Single-residue edits to an antibody Fv against archaeal uS8

The target was the archaeal small ribosomal subunit protein uS8: MRHDLLNDALVTLRHADQHGQGEVALAPASHLIGEVLRILREHHYVEEFTFVPTGRGGKYDVKLSRRINSCGVIKPRIAVPHRELERYESRFLPAQDFGLLVLSTNRGVITHQQARELKLGGRLIAYVY

The starting Fv, with heavy (HC) and light (LC) chains each numbered sequentially, was: VH: QVQLVQSGAEVKKPGASVKVSCKASGYTFTYYYMHWVRQAPGQGLEWMGRILPLIGLTKYAPRLQDRVTMTRDTSTSTVYMELSSLRSEDTAVYYCARNLTTASNYWGQGTTVTVSS VL: DVVMTQSPLSLPVTLGQPASISCKSSQSLLNGVGLNSLNWFQQRPGQSPRRLIYWASKRASGVPDRFSGSGSGTDFTLKISRVEAEDVGVYYCMQDAQYPLTFGQGTRLEIK

Predicted structure:
């Protein structure tokens, strides 16, 4: 039994994309999964996602395009001041300016690039490249 | 059935401000950027800026940055665009558009703003 | 700002004839995931714009297969294989590689 819905969703998403599937369903939905999917779509790691009500928390139907080399959750959710984001970029991402870290901040779920621009710290929750 | 319904036409005098609304329905409001694009009569499209409704994060076109403000009300799923210090060159149709950069893109019906003395 | 330059600006076409519209950007639109951040929009008379193409070559949902996009880097093309009466309107390219988002000047497609 897994209790980390984001981890389950990202594992499913990564496997489907890497196996060349055009679509995948992620269930159950959660607000956090939706915010991570928003970031993935906006940065073109997925083509689109749609929330579908199902009576059991809903699901996301995700359209894929084979753009994910890797993604996953970051555990534990490390608290990082904005000035230290570069250290964690090099730890979790394979190259400078390649891929993203996803942070949960007091302003919402954003990328490390947005956090740097806004000078916000937060907790690291996921990576994608 | 995604719908973006904008507020009605406005006639303004130079120097005034206008605030146009865009009410969204049929999707999760906070998952998509809302963009504003305007089109002067007989002219092309000009991007004005966008807002992420989740946190109210904005980015504006540099040419308009000093005069444009975008806000949202998540309880009513509504985005607002306010343009101040109006000039005759601001006469245009103003569109809201859900997400210009990805597969699924929807536009409001447009709001005509006329600036005349 | 990335400047988007379309040609031609006016494109009269006979029904059933192919049409081709060029869009050139002042900077490469190839992004970090290997996609070109180039979009094509159509605006029919009296209507809001709608997207035809994203990622330079991917057709949006509901767009007929007579529309195709191609190109990479700085040079892009929209083609209509056989122009129909409903294709009358203005076509815009737009880049989303960096802010501000910028449109081409538009190409007015007319019959005859």
């Amino acid at each position: 039994m897994r209790h980390d819905l984001l981890n389950d969703a990202l594992v499913t998403l990564r496997h489907a994309d890497q196996h060349g599937q055009g679509e995948v369903a992620l269930a159950p939905a959660s607000h956090l999964i939706g915010e991570v999917l928003r970031i993935l779509r906006e940065h073109h790691y997925v083509e689109e996602f749609t929330f579908v009500p199902t009576g059991r928390g809903g699901k996301y139907d995700v359209k894929l395009s084979r753009r994910i080399n890797s993604c996953g959750v970051i555990k534990p959710r490390i608290a990082v001041p904005h000035r230290e984001l570069e250290r964690y970029e090099s730890r979790f991402l394979p190259a400078q300016d390649f891929g993203l870290l996803v942070l949960s901040t007091n302003r919402g779920v954003i990328t490390h690039q947005q956090a740097r621009e806004l000078k916000l710290g937060g907790r690291l929750i996921a990576y994608v490249y | 059935q995604v719908q973006l319904v904008q507020s009605g036409a406005e006639v303004k005098k130079p120097g005034a401000s206008v605030k146009v609304s865009c009410k969204a329905s049929g999707y999760t409001f906070t998952y998509y950027y809302m963009h504003w694009v305007r089109q002067a009569p007989g002219q092309g499209l000009e991007w004005m800026g966008r807002i992420l409704p989740l946190i109210g994060l904005t980015k504006y076109a540099p040419r308009l940055q000093d005069r444009v403000t975008m806000t949202r009300d998540t309880s009513t799923s509504t985005v607002y665009m306010e343009l101040s210090s109006l000039r005759s060159e601001d006469t245009a149709v103003y569109y809201c558009a859900r997400n210009l950069t990805t597969a699924s893109n929807y536009w409001g019906q447009g709001t005509t703003v006329t600036v005349s003395s | 700002d990335v400047v988007m330059t379309q040609s031609p600006l006016s494109l009269p076409v006979t029904l059933g004839q192919p049409a081709s519209i060029s869009c050139k950007s002042s900077q490469s639109l190839l992004n970090g995931v290997g996609l070109n951040s180039l979009n094509w929009f159509q605006q029919r008379p009296g209507q809001s714009p709608r997207r035809l193409i994203y990622w330079a070559s991917k057709r949006a949902s509901g767009v007929p297969d007579r529309f195709s996009g191609s190109g990479s880097g700085t040079d892009f093309t929209l083609k209509i294989s056989r122009v129909e009466a409903e294709d009358v309107g203005v076509y815009y390219c737009m880049q989303d590689a960096q802010y501000p988002l910028t449109f081409g000047q538009g190409t007015r497609l007319e019959i005859k």

All structures and effects on binding described here were computed by a structure prediction model, and should be read as plausible estimates rather than measurements.

Round 1. With HC L54G, predicted affinity fell sharply. In the starting design, which served as the template, HC Leu54 in CDR-H2 rested against Glu35 on a target helix. The glycine variant could not be placed on the target with confidence. Glycine removes the contacting side chain and loosens the backbone, and either effect may have contributed.

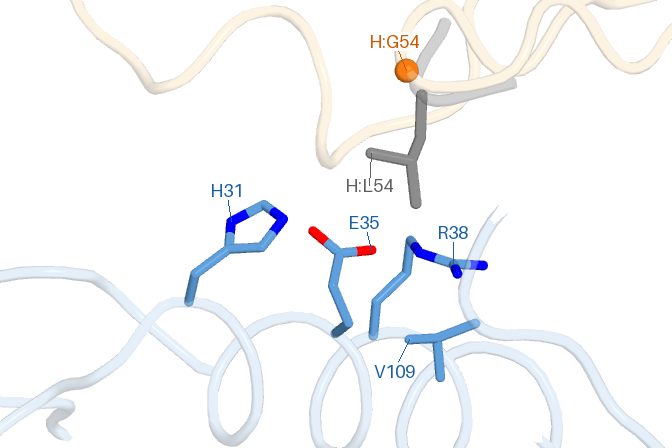
HC L54G, with the old residue in gray, the new one in orange, and target His31, Glu35, Arg38 and Val109 in blue. Dashes in these pictures mark polar contacts in a single prediction; only those that persist from model to model count as bonds in the text.

Round 2. HC I55Q lowered predicted affinity. HC Ile55 in CDR-H2 had lain against Arg107 in a target loop, whereas the glutamine met target Glu117 in a different binding orientation. A polar amide was probably a poorer partner for the aliphatic stretch of the arginine, and the template kept its isoleucine.

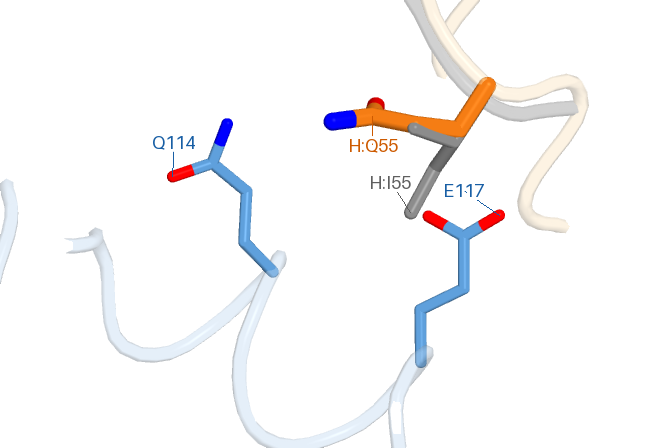
HC I55Q, shown with target Gln114 and Glu117.

Round 3. The CDR-H1 edit HC Y32R brought predicted affinity down. HC Tyr32 had both packed against and hydrogen-bonded to target Arg41 and Glu48, with a further hydrogen bond to the backbone of target Phe49. The variant docked differently, leaving its arginine near the like-charged target Arg67. Losing the ring and bringing a positive charge toward target Arg41 may have disfavored the original arrangement.

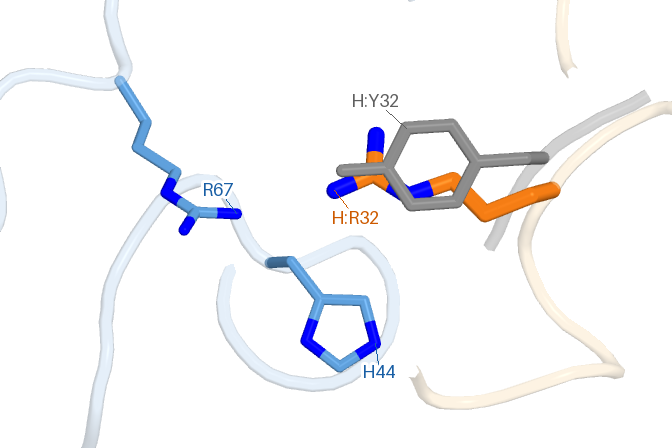
HC Y32R, shown with target His44 and Arg67.

Round 4. HC S104R caused a large fall in predicted affinity. HC Ser104 in CDR-H3 only grazed Glu48 on a target strand, yet the arginine variant gave no reliable complex. That marginal contact did not explain the result, although a long side chain may have lacked room despite the nearby negative charge.

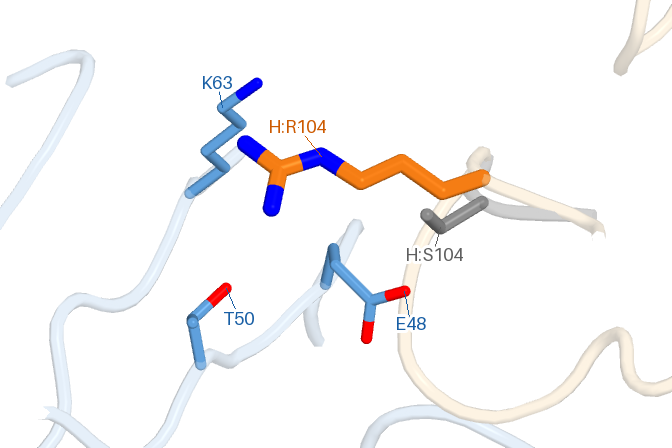
HC S104R, shown with target Glu48, Thr50 and Lys63.

Round 5. After HC I55L, predicted affinity dropped steeply. The template's contact between HC Ile55 and target Arg107 gave way to an uncertain binding mode. Leucine is about as large and hydrophobic as isoleucine, so polarity alone could not account for both this round and round 2. Together they suggested a preference for the β-branched shape of isoleucine.

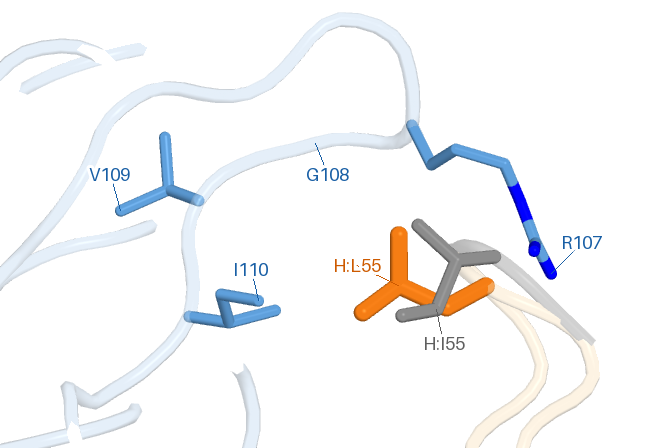
HC I55L, shown with target Arg107, Gly108, Val109 and Ile110.

Round 6. LC W55K left predicted affinity far below that of the template. LC Trp55 in CDR-L2 had covered target Glu47 and Ser65, and no dependable placement emerged with lysine. Although lysine could in principle pair with the glutamate, the broad indole surface appeared to matter more here than an added charge.

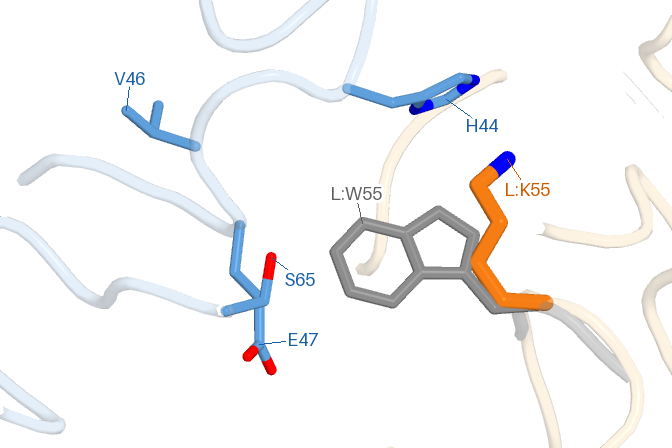
LC W55K, shown with target His44, Val46, Glu47 and Ser65.

Round 7. With LC V33F, predicted affinity fell. LC Val33 in CDR-L1 touched target Tyr45 and made a backbone hydrogen bond to target Arg67. Phenylalanine kept both and added packing against target His44 and Arg67, but the Fv shifted. HC Tyr32 lost its hydrogen bonds to target Arg41 and Glu48, and HC Tyr33 lost its bond to target Gln114. Accommodating the rigid ring seemed to cost more elsewhere than it gained locally.

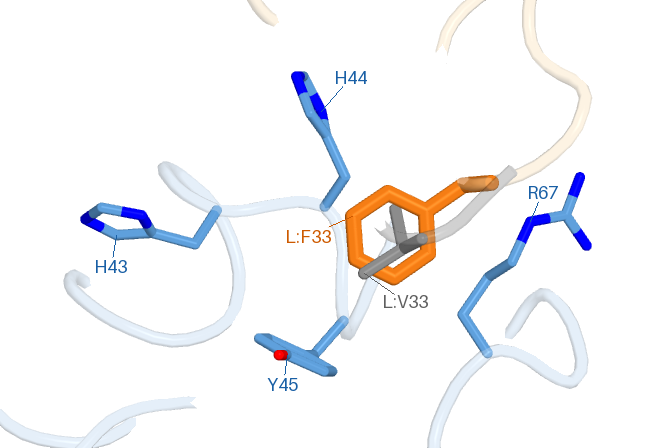
LC V33F, shown with target His43, His44, Tyr45 and Arg67.

Round 8. The framework edit LC Y54R greatly reduced predicted affinity. LC Tyr54 had lain against target Glu47 and hydrogen-bonded to it, while the arginine variant had no well-defined position on the target. LC Lys58 already formed a salt bridge with that glutamate, so, as in round 6, another positive charge was probably poor compensation for an aromatic ring.

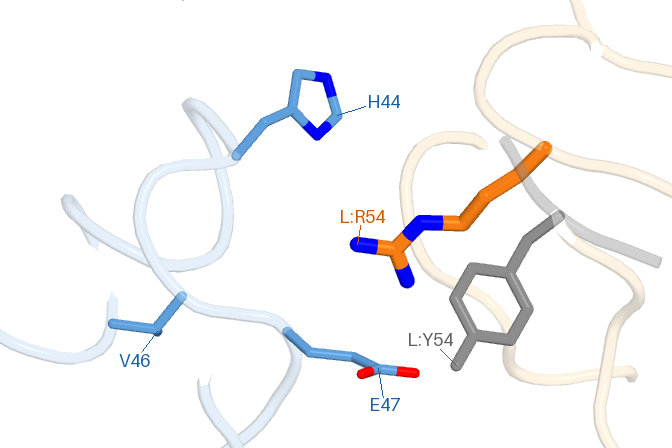
LC Y54R, shown with target His44, Val46 and Glu47.

Round 9. HC Y31H sent predicted affinity down sharply. HC Tyr31 in CDR-H1 packed against target Gly34, Phe49 and Tyr60, hydrogen-bonded to the last of these, and made a backbone hydrogen bond to target Arg41. Histidine yielded no trustworthy complex. Its smaller, more polar ring presumably could not span the same site.

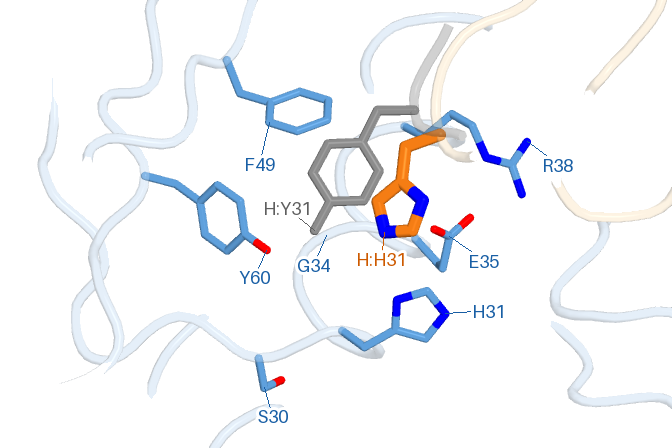
HC Y31H, shown with target residues including Gly34, Phe49 and Tyr60.

Round 10. For HC Y33F, predicted affinity declined. HC Tyr33 in CDR-H1 had leaned on target Glu42 and hydrogen-bonded to target Gln114, both helical residues. The phenylalanine instead contacted target Asp97 in a different docking arrangement. Because the edit removed only the hydroxyl, its hydrogen bond likely helped to orient the Fv. The starting design remained the template.

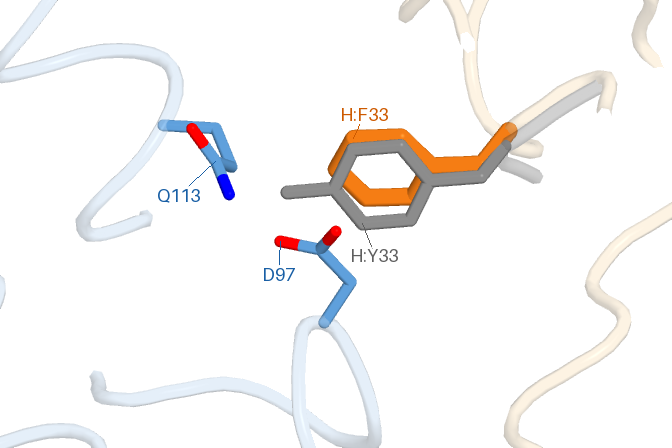
HC Y33F, shown with target Asp97 and Gln113.

Round 11. LC V33K raised predicted affinity, and the variant became the template. Lysine retained the valine's contact with target Tyr45 and backbone hydrogen bond to target Arg67. Like phenylalanine in round 7, it added packing against target His44 and Arg67, but it also hydrogen-bonded to the backbone of target His43. A flexible chain with a hydrogen-bond donor at its tip apparently suited this site better than a ring. Elsewhere, HC Ile55 gained contact with target Ile110, while HC Tyr32 lost its hydrogen bond to target Glu48 and HC Lys59 its salt bridge to target Glu117.

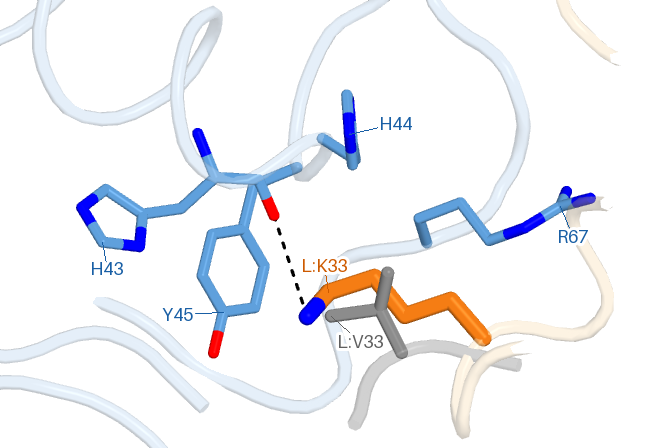
LC V33K, shown with target His43, His44, Tyr45 and Arg67.

Round 12. When HC Y31S was made on the new template, predicted affinity fell steeply. HC Tyr31 had held the contacts described in round 9 and also touched target Glu35. With serine, the placement of the Fv was uncertain. Neither a smaller ring nor a short hydroxyl-bearing side chain had replaced tyrosine, which suggested that its full reach mattered.

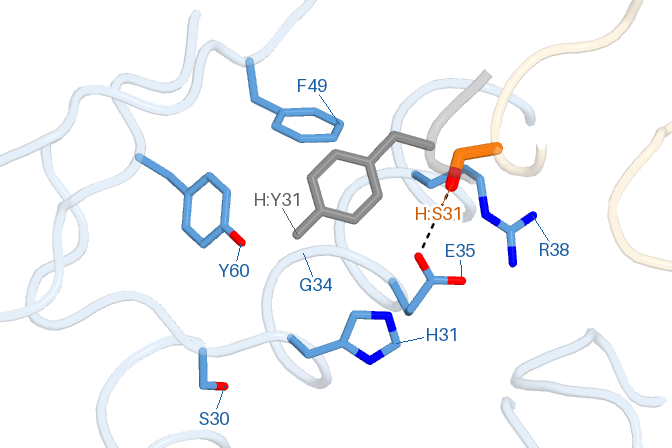
HC Y31S, shown with target residues including Gly34, Glu35, Phe49 and Tyr60.

Round 13. LC N31H reduced predicted affinity. LC Asn31 in CDR-L1 had only brushed target His44, and histidine made no persistent target contact. Nearby LC Lys33 lost its hydrogen bonds to target His43 and Arg67. New packing of HC Ala103 against target Glu47 and of LC Trp55 against target His44 did not appear to compensate. The asparagine may have acted indirectly, by supporting the shape of its loop.

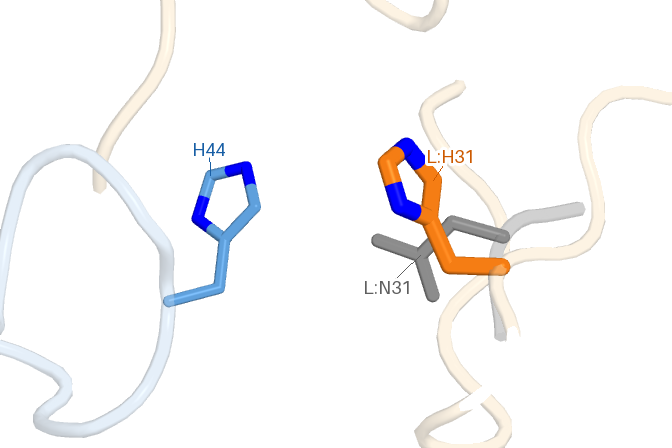
LC N31H, shown with target His44.

Round 14. HC A103Y produced a large drop in predicted affinity. HC Ala103 in CDR-H3 made only glancing contact with the target strand residues Glu47 and Glu48, and the tyrosine variant could not be docked convincingly. As with the neighboring edit in round 4, a bulky side chain may not have fitted beside this strand.

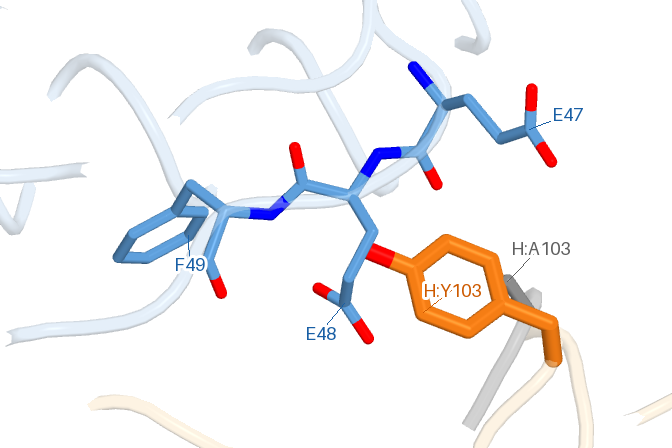
HC A103Y, shown with target Glu47, Glu48 and Phe49.

Round 15. With LC S37L, predicted affinity rose, and the edit joined LC V33K in the template. LC Ser37 in CDR-L1 had no lasting contact with the target, whereas leucine reached His44 in a target loop. The larger nonpolar side chain probably extended the surface that LC Lys33 and LC Leu35 already presented to this histidine.

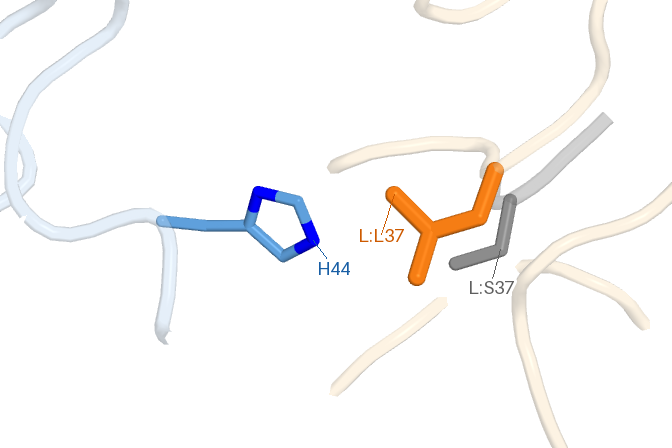
LC S37L, shown with target His44.

Round 16. HC T28I increased predicted affinity and was retained. HC Thr28 in CDR-H1 had not engaged the target consistently, but isoleucine packed against Phe51 on a target strand. The edit kept a β-branched side chain while making it larger and nonpolar, which plausibly suited the aromatic ring. The rise came despite the loss of contact between HC Ile55 and target Ile110.

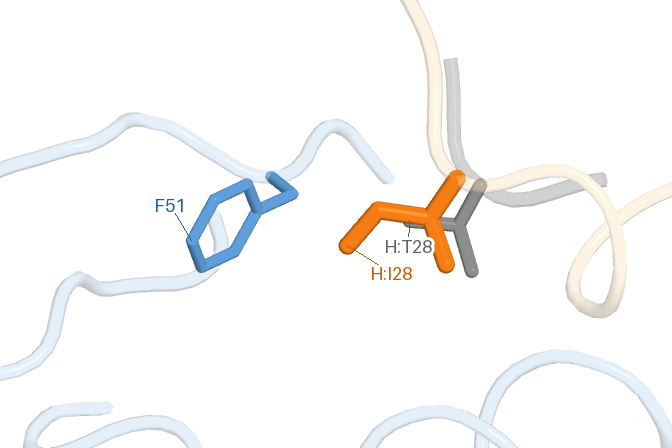
HC T28I, shown with target Phe51.

The best design, HC T28I + LC V33K + LC S37L, had a confidently modelled interface and a predicted affinity far above that of the starting Fv. Its sequence was: VH: QVQLVQSGAEVKKPGASVKVSCKASGYIFTYYYMHWVRQAPGQGLEWMGRILPLIGLTKYAPRLQDRVTMTRDTSTSTVYMELSSLRSEDTAVYYCARNLTTASNYWGQGTTVTVSS VL: DVVMTQSPLSLPVTLGQPASISCKSSQSLLNGKGLNLLNWFQQRPGQSPRRLIYWASKRASGVPDRFSGSGSGTDFTLKISRVEAEDVGVYYCMQDAQYPLTFGQGTRLEIK

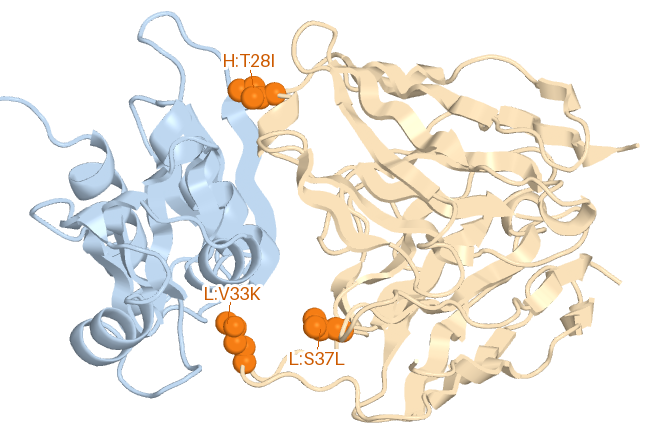
The final complex, with the target in pale blue, the Fv in pale orange and the side chains that differ from the start as orange spheres.

Overall, the predictions favored an interface carried by aromatic residues. These were HC Tyr31 against target Gly34, Phe49 and Tyr60, HC Tyr32 against target Arg41, HC Tyr33 bonded to target Gln114, and LC Tyr54 and LC Trp55 around target Glu47. In CDR-H2 they favored aliphatic packing, with HC Leu54 against target Glu35 and the β-branched HC Ile55 against target Arg107. Around this core, they preferred nonpolar side chains at HC position 28 and LC position 37, reaching target Phe51 and His44 respectively, and a long, flexible donor at LC position 33, reaching the backbone of target His43.

The predictions disfavored trading interface aromatics for positive charges, even beside a glutamate, as well as shortening HC Tyr31 or HC Leu54 and placing a rigid ring at LC position 33. They also disfavored larger replacements for the lightly contacting HC Ala103, HC Ser104 and LC Asn31. Even conservative edits at HC Tyr33 and HC Ile55 lowered predicted affinity.